Interviewer: Let's open on Ser55 of the target, where a loop gives way to a helix. What is this protein, and what surrounds that serine?

Designer: The target is an anti-sigma factor antagonist from an unclassified Candidatus Omnitrophota bacterium. Asp54 precedes Ser55, and the helix after it shows Leu58, Ala59 and Ile62, a greasy strip. Charged Arg29, Glu63, Arg65 and Lys66 lie around it, Tyr52 and Asp19 sit on loops to one side, and Val90 and Ser91 belong to another helix.

Interviewer: Please give the sequences. The target first.

Target sequence: MKIRQSDINGIKVLDVEGDVNMDNSQELRAVLKQLVKDGVKKLLVDLSGSNYIDSSCLATFIEMRKKMNEIDGNIYISSVSGKVKGIFEVSKVDTLFKIFSSKKEALEQI

Interviewer: And the starting binder, a nanobody, numbered straight along the chain rather than by an antibody scheme.

Starting binder: QVQLQESGGGLVQPGGSLRLSCAASGLTFSNAFLSWYRQAPGKERELVATTFTGGDVTQYADSVKGRFTISRDNAKNTVSLQMNSLKPEDTAVYYCNLLRLANYEYYNYWGQGTQVTVSS

The two are predicted to dock like this:
């Protein structure tokens, strides 16, 4: 799994490449926790490069949503496709987040 | 086979309290979301509360925040929903849900539901 960071129009963007599983989900968690500590208020996680996320990853997104809300920030998700889209829909995680079809759409609306 | 059984539903007056319980058999809780959903007549099933077995990850629907508390007891393999200050709009069938996504395996189990009716 690879995580790339960028800043676009005041939005911190994380591009996640590869599967997020029990062996590597703590790496993503650590990155997200540091961004909250740094005071990031607009965070977009793009999943276009990911074909699988596990329950630990979903739990991390929920935890980070709570932490971001505590500092008046927001976390957004984009480019959920394939099996990842099915996971979000069945788990109802999609009811907790604004999920955009693409990174471009997300950046235009945030 | 994993089976979920809800209990604790019933008829209660507005402002009252109920405690729902959900017992799992067929596996212990591990890397799973444990959730309560509800469905009122003529409405879609909606998430009420969720918690994760491996951490302090708890979320509530806005309509129940401050009134409902989800909790779990790993030793009893149960998840509970304490419902206080109940309102007529809380009337619904409440469902327990277990969702586990691990090792590229998907498990999504539902209980049969328990009726909660809030009426004077």
């Amino acid at each position: 799994m690879k995580i790339r960071q960028s800043d676009i129009n005041g939005i911190k963007v994380l591009d996640v490449e590869g599967d997020v599983n029990m062996d590597n989900s703590q790496e993503l968690r650590a990155v997200l926790k540091q961004l909250v500590k740094d005071g990031v208020k607009k965070l977009l996680v793009d999943l276009s490069g990911s074909n699988y996320i596990d329950s630990s990853c979903l739990a991390t997104f929920i935890e980070m949503r709570k932490k971001m809300n505590e500092i008046d920030g927001n976390i957004y998700i984009s480019s959920v496709s394939g099996k990842v889209k099915g996971i979000f829909e069945v788990s109802k995680v999609d009811t907790l987040f604004k999920i955009f079809s693409s990174k471009k759409e997300a950046l235009e609306q945030i | 086979q994993v089976q979920l059984q809800e209990s604790g539903g019933g008829l209660v007056q507005p402002g009252g309290s109920l405690r729902l319980s959900c017992a799992a058999s067929g596996l212990t809780f591990s890397n799973a979301f444990l959730s309560w959903y509800r469905q009122a007549p003529g409405k879609e099933r909606e998430l009420v509360a969720t918690t994760f077995t491996g951490g302090d990850v708890t979320q509530y629907a806005d309509s129940v925040k401050g009134r409902f508390t989800i909790s779990r007891d790993n030793a009893k393999n149960t998840v509970s929903l304490q419902m206080n200050s109940l309102k007529p709009e809380d009337t619904a069938v409440y469902y327990c849900n277990l969702l586990r996504l691990a090792n590229y395996e998907y498990y999504n189990y539902w209980g049969q539901g328990t009726q909660v009716t809030v009426s004077s």

Interviewer: How firmly should readers take what follows?

Designer: The structures and the binding outcomes here are all computed, not measured, so treat them as model predictions rather than laboratory findings.

Interviewer: The first design changes leucine 101 to histidine and asparagine 108 to isoleucine, both in CDR3. Is this pair likely to strengthen binding?

Designer: No, it probably weakens it, by prediction, so the parent sequence stays. In the parent, Leu101 packs against the target's Asp54, Ser55 and Ile87, and its backbone hydrogen-bonds with Ser55. Asn108 rests on Val90. The variant has no pose reliable enough to show its new contacts. Histidine's greater polarity may suit Leu101's packing site poorly, but the two changes can't be separated.

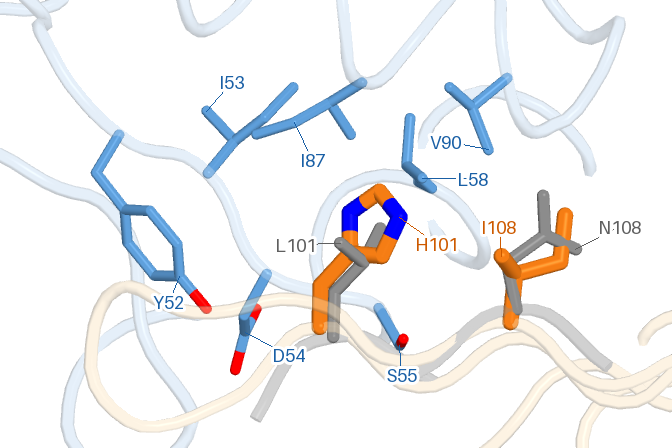
Leucine 101 to histidine and asparagine 108 to isoleucine, old side chains gray and new ones orange, near target residues Tyr52, Asp54, Ser55, Ile87 and Val90 in blue. The close-ups each come from a single predicted structure, whose polar contacts are dashed; the text counts only contacts that most of the models share.

Interviewer: Next, in CDR1, asparagine 31 to tyrosine with phenylalanine 33 to tryptophan. Can the pair be regarded as beneficial for engagement of the target?

Designer: No, it is predicted to be detrimental, and the parent sequence is kept. Phe33 starts out packed against Ser55, Leu58, Ala59 and Ile62 of the target, while Asn31 gives a backbone hydrogen bond to Ser55. The variant's pose is too uncertain to read. Tryptophan is also aromatic but larger, so crowding is a plausible cause, though the tyrosine could share the blame.

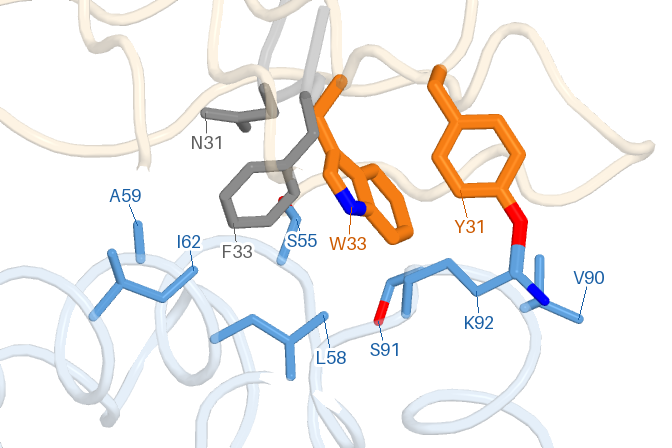
Asparagine 31 to tyrosine and phenylalanine 33 to tryptophan, with target residues Ser55, Leu58, Ala59 and Ile62 among those drawn.

Interviewer: Then asparagine 103 to proline and tyrosine 106 to phenylalanine, in CDR3. Does this variant hold on to the target more tightly?

Designer: Seemingly not; its predicted grip loosens, and the parent sequence remains. Asn103 only grazes the target's Met22 and Tyr52, and Tyr106 packs on Val90. No dependable pose shows what replaces them. Proline restricts the backbone, which may disturb the loop, but that is a guess about one half of a pair.

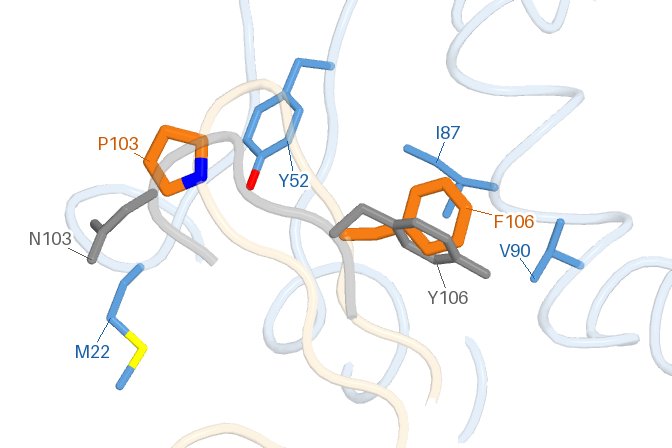
Asparagine 103 to proline and tyrosine 106 to phenylalanine, with target residues Met22, Tyr52, Ile87 and Val90.

Interviewer: Now a single change, tyrosine 104 to asparagine. Would you tell me whether this variant binds the target more tightly or more loosely than the parent sequence?

Designer: More loosely, the model predicts, so the parent sequence stands. Tyr104, in CDR3, hydrogen-bonds to the target's Asp19, packs on Asp19 and Tyr52, and adds a backbone hydrogen bond to Tyr52. Asparagine's contacts can't be read with confidence. It is polar but small and has no ring, so it probably can't replace both the packing and the hydrogen bond.

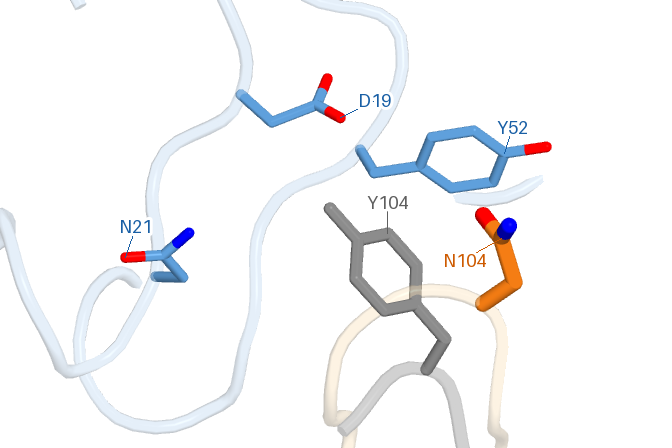
Tyrosine 104 to asparagine, with target residues Asp19, Asn21 and Tyr52.

Interviewer: Say we engineer alanine 32 to valine, in CDR1, and glycine 55 to arginine, in CDR2, into the binder. Gain, loss, or no real change in binding?

Designer: A gain, by prediction, and both changes carry forward into the parent sequence. Position 32 has no steady target contact before or after. Gly55 has none either, but Arg55 forms a salt bridge with the target's Glu63, hydrogen-bonds to Ser56 and Thr60, and packs on Arg29 and Ala59. Nearby, Asp56 gains a salt bridge with Lys66. Opposite charge at Glu63 probably helps, despite Arg29 being close by with the same charge as the new arginine. Valine's share is unknown.

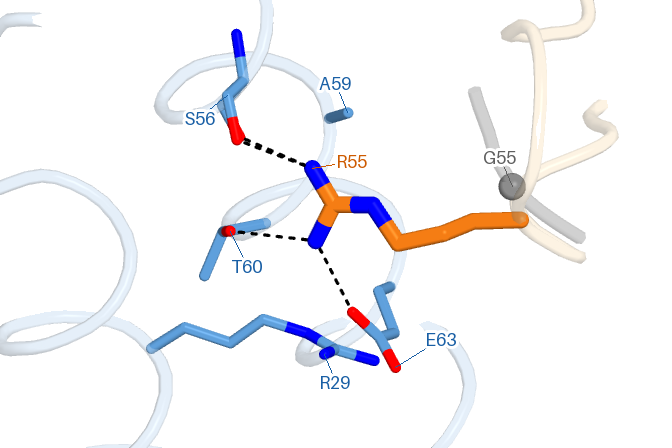
Glycine 55 to arginine, with target residues Arg29, Ser56, Ala59, Thr60 and Glu63.

Interviewer: If phenylalanine 33 to aspartate and glutamate 105 to tyrosine went into the binder, would the complex with the target be more or less stable?

Designer: Much less stable, according to the prediction, and the parent sequence is unchanged. Phe33 still packs on Ser55, Leu58, Ala59 and Ile62, and Glu105 offers a backbone hydrogen bond to Tyr52. The variant has no trustworthy pose. A negative charge facing that largely nonpolar patch is a likely problem, although the change at 105 came along with it.

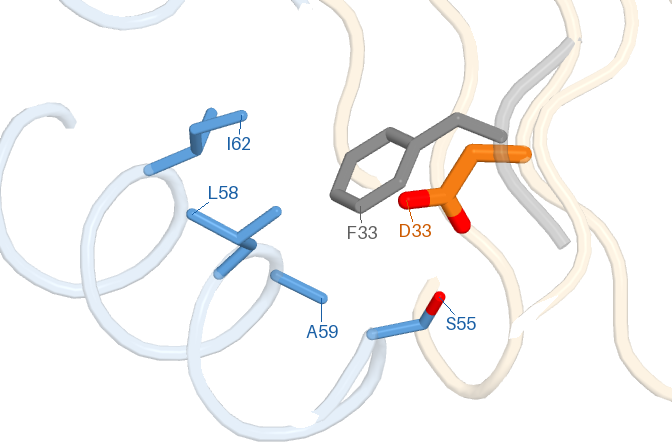
Phenylalanine 33 to aspartate, the variant laid onto the earlier design's pose, with target residues Ser55, Leu58, Ala59 and Ile62.

Interviewer: Serine 30 to threonine, in CDR1, and tyrosine 106 to arginine, in CDR3. Is that likely to strengthen binding?

Designer: Yes, likely, on the model's reckoning, and both changes join the parent sequence. The contacts explain little of it. Position 30 has no steady contact either way, and residue 106 packs on the target's Val90 both as tyrosine and as arginine. The one gain is nearby, where Leu99 now also packs on Val90. Which change matters more is unresolved.

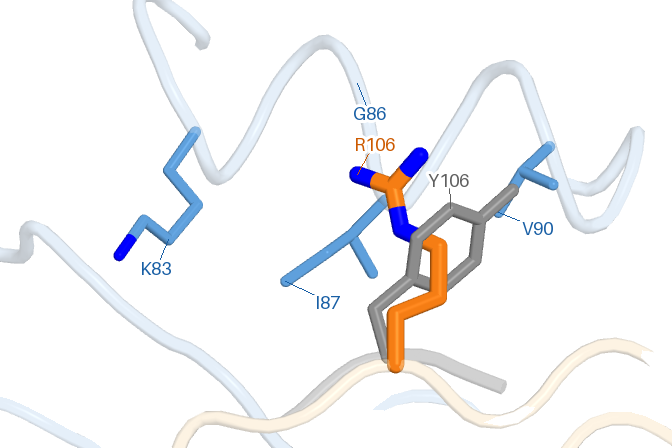
Tyrosine 106 to arginine, with target residues Lys83, Gly86, Ile87 and Val90.

Interviewer: What about phenylalanine 52 to aspartate, in CDR2, with arginine 106 to proline? Can that be regarded as beneficial for engagement of the target?

Designer: No, it is predicted to be strongly detrimental, so the parent sequence holds. Phe52 packs on Ser55, Ser56 and Ala59, and Arg106 on Val90. The replacement contacts can't be read reliably. Aspartate swaps a broad nonpolar ring for a small charged group, a probable loss of packing, but proline 106 may contribute too.

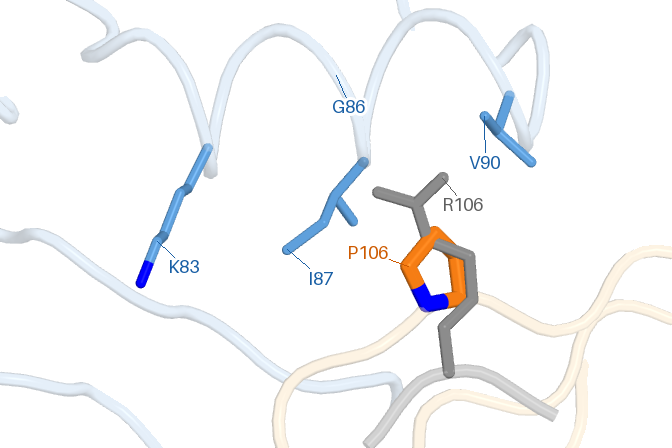
Arginine 106 to proline, with target residues Lys83, Gly86, Ile87 and Val90.

Interviewer: Phenylalanine 33 to leucine and tyrosine 104 to phenylalanine. Does this variant hold on more tightly?

Designer: Seemingly not; its grip is predicted to loosen, and the parent sequence stays. Leu33 keeps Leu58 and Ala59 but loses Ser55 and Ile62. Tyr104 had been hydrogen-bonding to both Asp19 and Asn21; Phe104 has no steady contact at all. Asp56 also loses its salt bridge with Lys66. New contacts by Tyr37, Leu47 and Asn108 don't make up for this. Losing the tyrosine's hydroxyl is one likely cause among several.

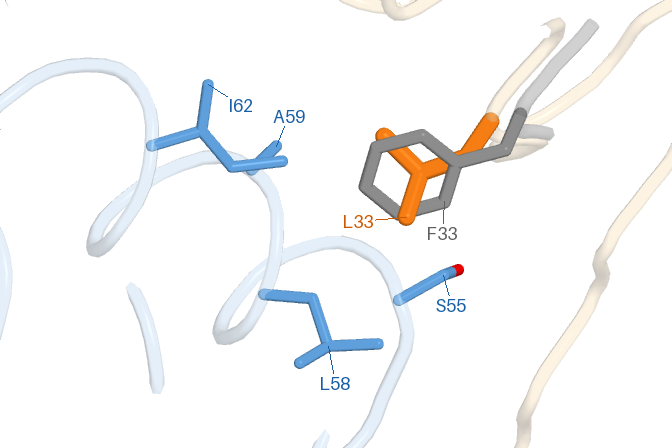
Phenylalanine 33 to leucine, with target residues Ser55, Leu58, Ala59 and Ile62.

Interviewer: Back to position 101, with leucine to isoleucine alone. Does it bind more tightly or more loosely than the parent sequence?

Designer: More tightly, by prediction, so isoleucine 101 is carried forward. It keeps the packing on Asp54, Ser55 and Ile87 and the backbone hydrogen bonds with Ser55, and adds packing on Tyr52. Asn103 gains a backbone hydrogen bond to Tyr52, while Arg106 loses its packing on Val90. Isoleucine is as nonpolar as leucine but differently branched, which may fit this spot slightly better.

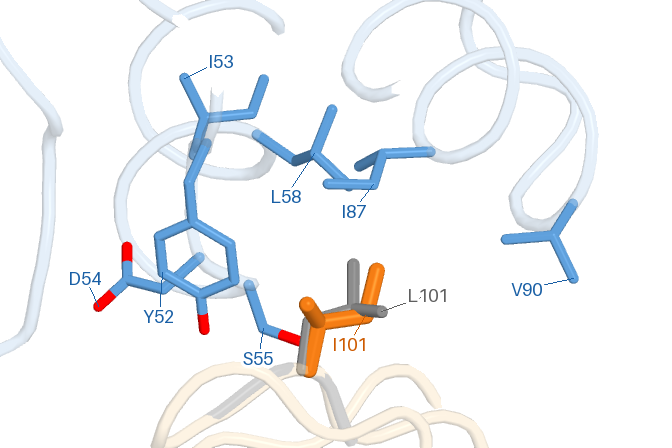
Leucine 101 to isoleucine, with target residues Tyr52, Asp54, Ser55 and Ile87 among those drawn.

Interviewer: Say we engineer phenylalanine 33 to asparagine and phenylalanine 52 to serine. Gain, loss, or no real change?

Designer: A large loss, the model predicts; the parent sequence stays. Phe33 covers Ser55, Leu58, Ala59 and Ile62, and Phe52 packs on Ser55 and Ala59. No solid pose shows the new contacts. Two small polar side chains replace two aromatic rings, so lost nonpolar packing is the likely reason, with the shares unknown.

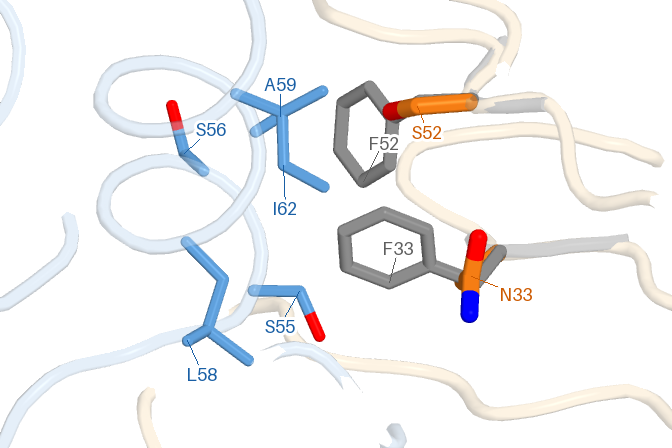
Phenylalanine 33 to asparagine and phenylalanine 52 to serine, the variant laid onto the earlier design's pose, with target residues Ser55, Ser56, Leu58, Ala59 and Ile62.

Interviewer: And phenylalanine 33 to tyrosine, by itself? Would the complex be more or less stable?

Designer: Less stable, by prediction, and phenylalanine remains in the parent sequence. Yet Tyr33 keeps all four packing partners and adds a hydrogen bond to the backbone of Ala59. The contacts alone would suggest a gain, so they don't explain the result. Perhaps placing a polar hydroxyl in greasy surroundings costs more than the new bond returns.

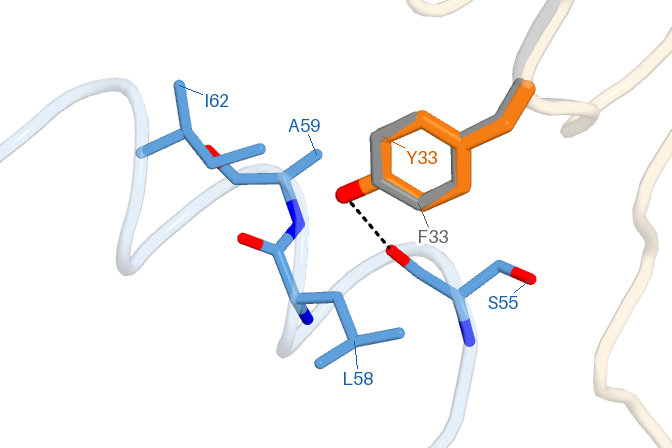
Phenylalanine 33 to tyrosine, with target residues Ser55, Leu58, Ala59 and Ile62.

Interviewer: Arginine 55 to phenylalanine and leucine 99 to proline. Is this likely to strengthen binding?

Designer: No, it probably weakens it, on the prediction, so the parent sequence stands. Phe55 packs on Arg29, Ala59, Thr60 and Glu63, but the salt bridge with Glu63 and the hydrogen bonds to Ser56 and Thr60 are gone. Pro99 keeps Val90 and loses Ser91. Gln59 drops its hydrogen bond to Arg65, though Arg106 gains one to the backbone of Gly86. An uncharged ring can't answer Glu63's charge, a likely part of the loss.

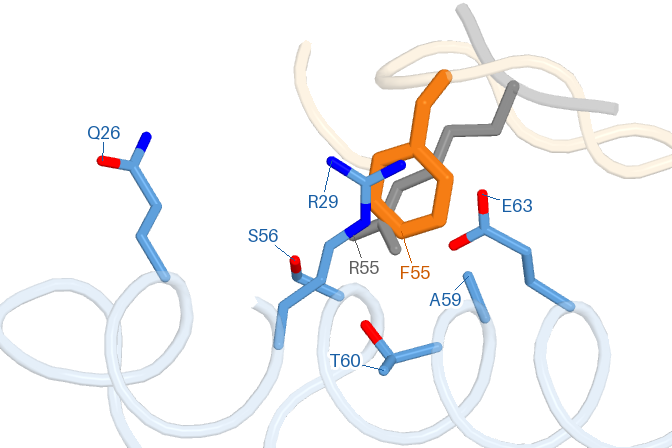
Arginine 55 to phenylalanine, with target residues Gln26, Arg29, Ser56, Ala59, Thr60 and Glu63.

Interviewer: Arginine 55 back to glycine, plus glutamate 105 to glycine. Can that be regarded as beneficial?

Designer: No, it is predicted to be detrimental, and the parent sequence is kept. Gly55 merely grazes Ile62, so the arginine's salt bridge and hydrogen bonds vanish. Residue 105 touches Tyr52 only lightly in either form. Elsewhere, Leu47 loses Lys92, Val57 loses Glu63 and Gln59 loses its bond to Arg65, against one new backbone hydrogen bond from Tyr104 to Lys83. Glycine has no side chain to reach Glu63, which probably matters here.

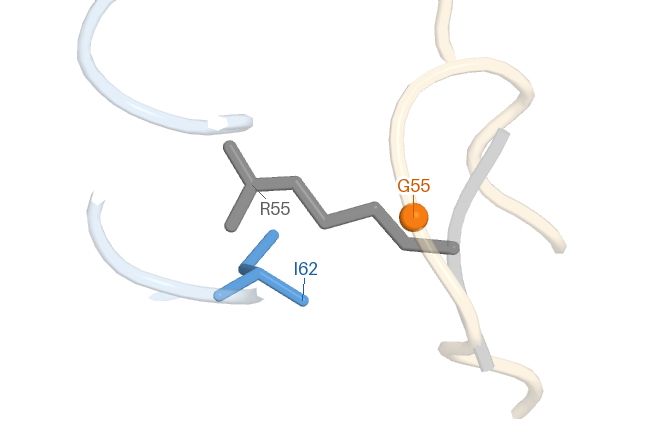
Arginine 55 to glycine, the old binder laid onto the new pose, with target residue Ile62.

Interviewer: Aspartate 56 to glutamate, in CDR2, with tyrosine 104 to tryptophan. Does this variant hold on more tightly?

Designer: Seemingly not; its grip is predicted to loosen badly, so the parent sequence remains. Glu56 loses the salt bridge with Lys66 and has no steady contact. Trp104 keeps its packing and backbone hydrogen bond on Tyr52, but loses the hydrogen bonds to Asp19 and Asn21 and the packing on Asp19. Ala102 also loses its backbone bond to Tyr52. Tryptophan is bulkier and has no hydroxyl, a plausible cause, but the pair leaves the blame open.

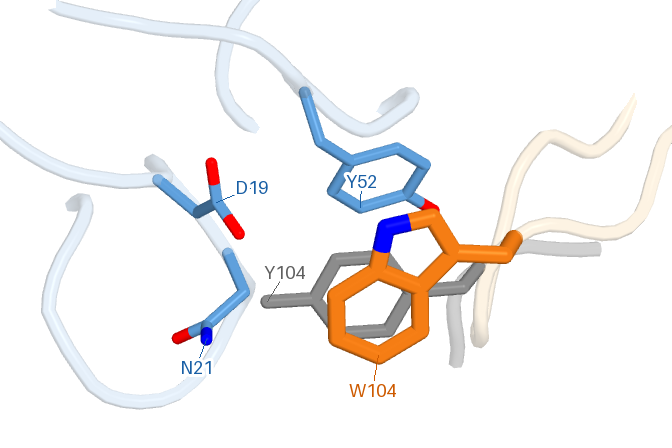
Tyrosine 104 to tryptophan, with target residues Asp19, Asn21 and Tyr52.

Interviewer: The same aspartate 56 to glutamate, now with asparagine 31 to lysine. More tightly or more loosely than the parent sequence?

Designer: Neither; it is predicted to bind about as well, and the parent sequence is left as it is. Glu56 again loses Lys66, and Arg55 loses a hydrogen bond to Ser56. Lys31 only brushes Ser55 and Ser56, much as Asn31 brushes Ser55. So the Lys66 salt bridge may be worth little, unless lysine 31 offsets its loss. This also shifts suspicion for the previous design towards tryptophan 104.

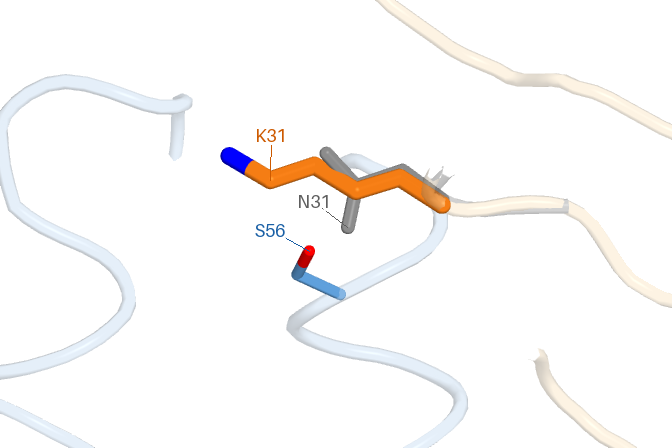
Asparagine 31 to lysine, with target residue Ser56.

Interviewer: Say we engineer arginine 100 to leucine and tyrosine 104 to proline, both in CDR3. Gain, loss, or no real change?

Designer: A large loss, by prediction; the parent sequence stays. Residue 100 lightly touches Ser55 before and after. Pro104 makes no steady contact, so the hydrogen bonds to Asp19, Asn21 and Tyr52 disappear with the packing. Leu99 loses Val90, and Asn103's new packing on Tyr52 is small recompense. Proline has neither ring nor hydroxyl to replace tyrosine's, the likelier source of the loss.

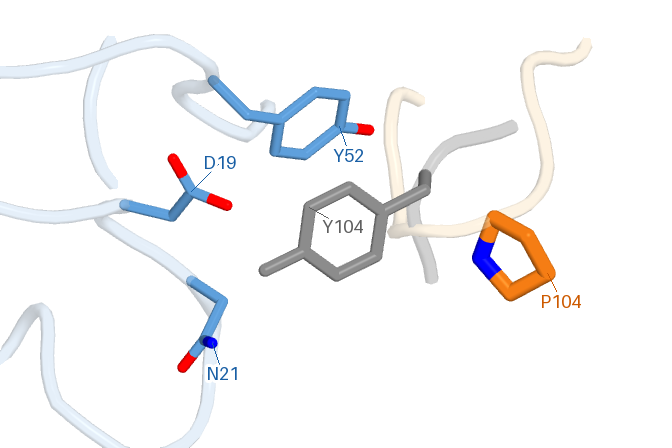
Tyrosine 104 to proline, with target residues Asp19, Asn21 and Tyr52.

Interviewer: And alanine 102 to lysine, alone? Would the complex be more or less stable?

Designer: Less stable, the model predicts, so alanine stays in the parent sequence. Ala102 gives a backbone hydrogen bond to Tyr52. Lys102 loses it, leaving only light touches on Met22 and Tyr52. The longer, charged side chain probably fits poorly in this close contact.

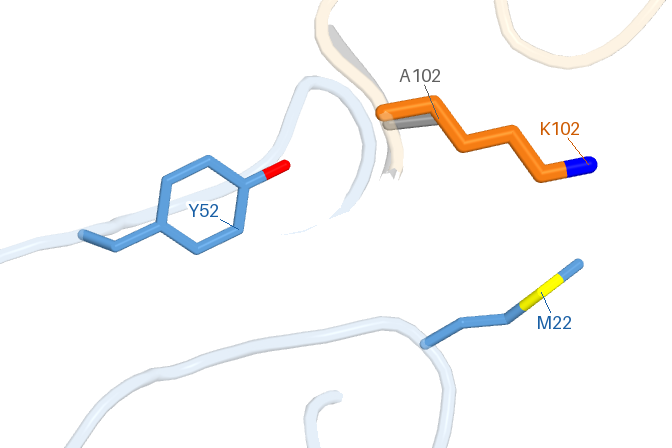
Alanine 102 to lysine, with target residues Met22 and Tyr52.

Interviewer: Where does that leave the binder?

Designer: The best design is the parent sequence as it now stands, with threonine 30, valine 32, arginine 55, isoleucine 101 and arginine 106. It is predicted to bind far better than the start, through an interface modelled with moderate confidence.

Best design: QVQLQESGGGLVQPGGSLRLSCAASGLTFTNVFLSWYRQAPGKERELVATTFTGRDVTQYADSVKGRFTISRDNAKNTVSLQMNSLKPEDTAVYYCNLLRIANYERYNYWGQGTQVTVSS

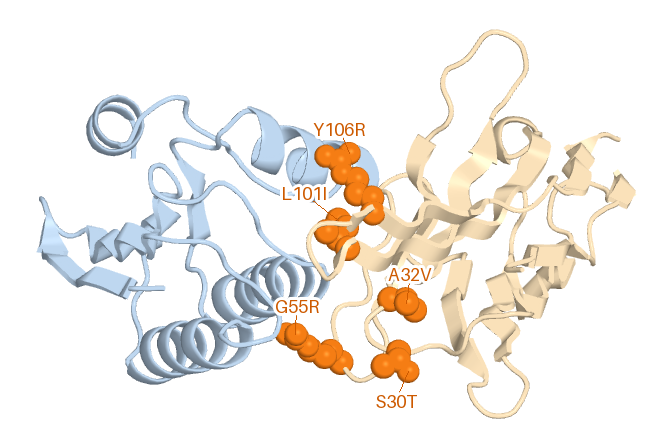
The whole final complex, target pale blue and binder pale orange, with the side chains that differ from the start as orange spheres.

Interviewer: So what does this target want from a binder?

Designer: The predictions favor phenylalanine at 33, over Leu58, Ala59 and Ile62. Tyrosine loses there even alone, and tryptophan, leucine, aspartate and asparagine all lose in pairs. Phenylalanine 52 also looks worth keeping, since aspartate and serine each come with large losses, though never alone.

At 104, keep tyrosine, which both packs and hydrogen-bonds near Asp19 and Tyr52. Asparagine fails alone; phenylalanine, tryptophan and proline fail in company. At 101, favor a branched nonpolar side chain, isoleucine over leucine. Keep 102 small, as alanine.

At 55, a long positive side chain suits Glu63, and both designs that remove it fare worse, though other changes accompany each. Arginine at 106 arrives in a favorable pair, so its own worth is less certain. Aspartate 56 seems replaceable by glutamate, at least beside lysine 31.

Above all, avoid putting charge or small polar groups against the greasy helix, and don't judge by contact alone: tyrosine 33 gains a hydrogen bond and is still predicted to bind less well.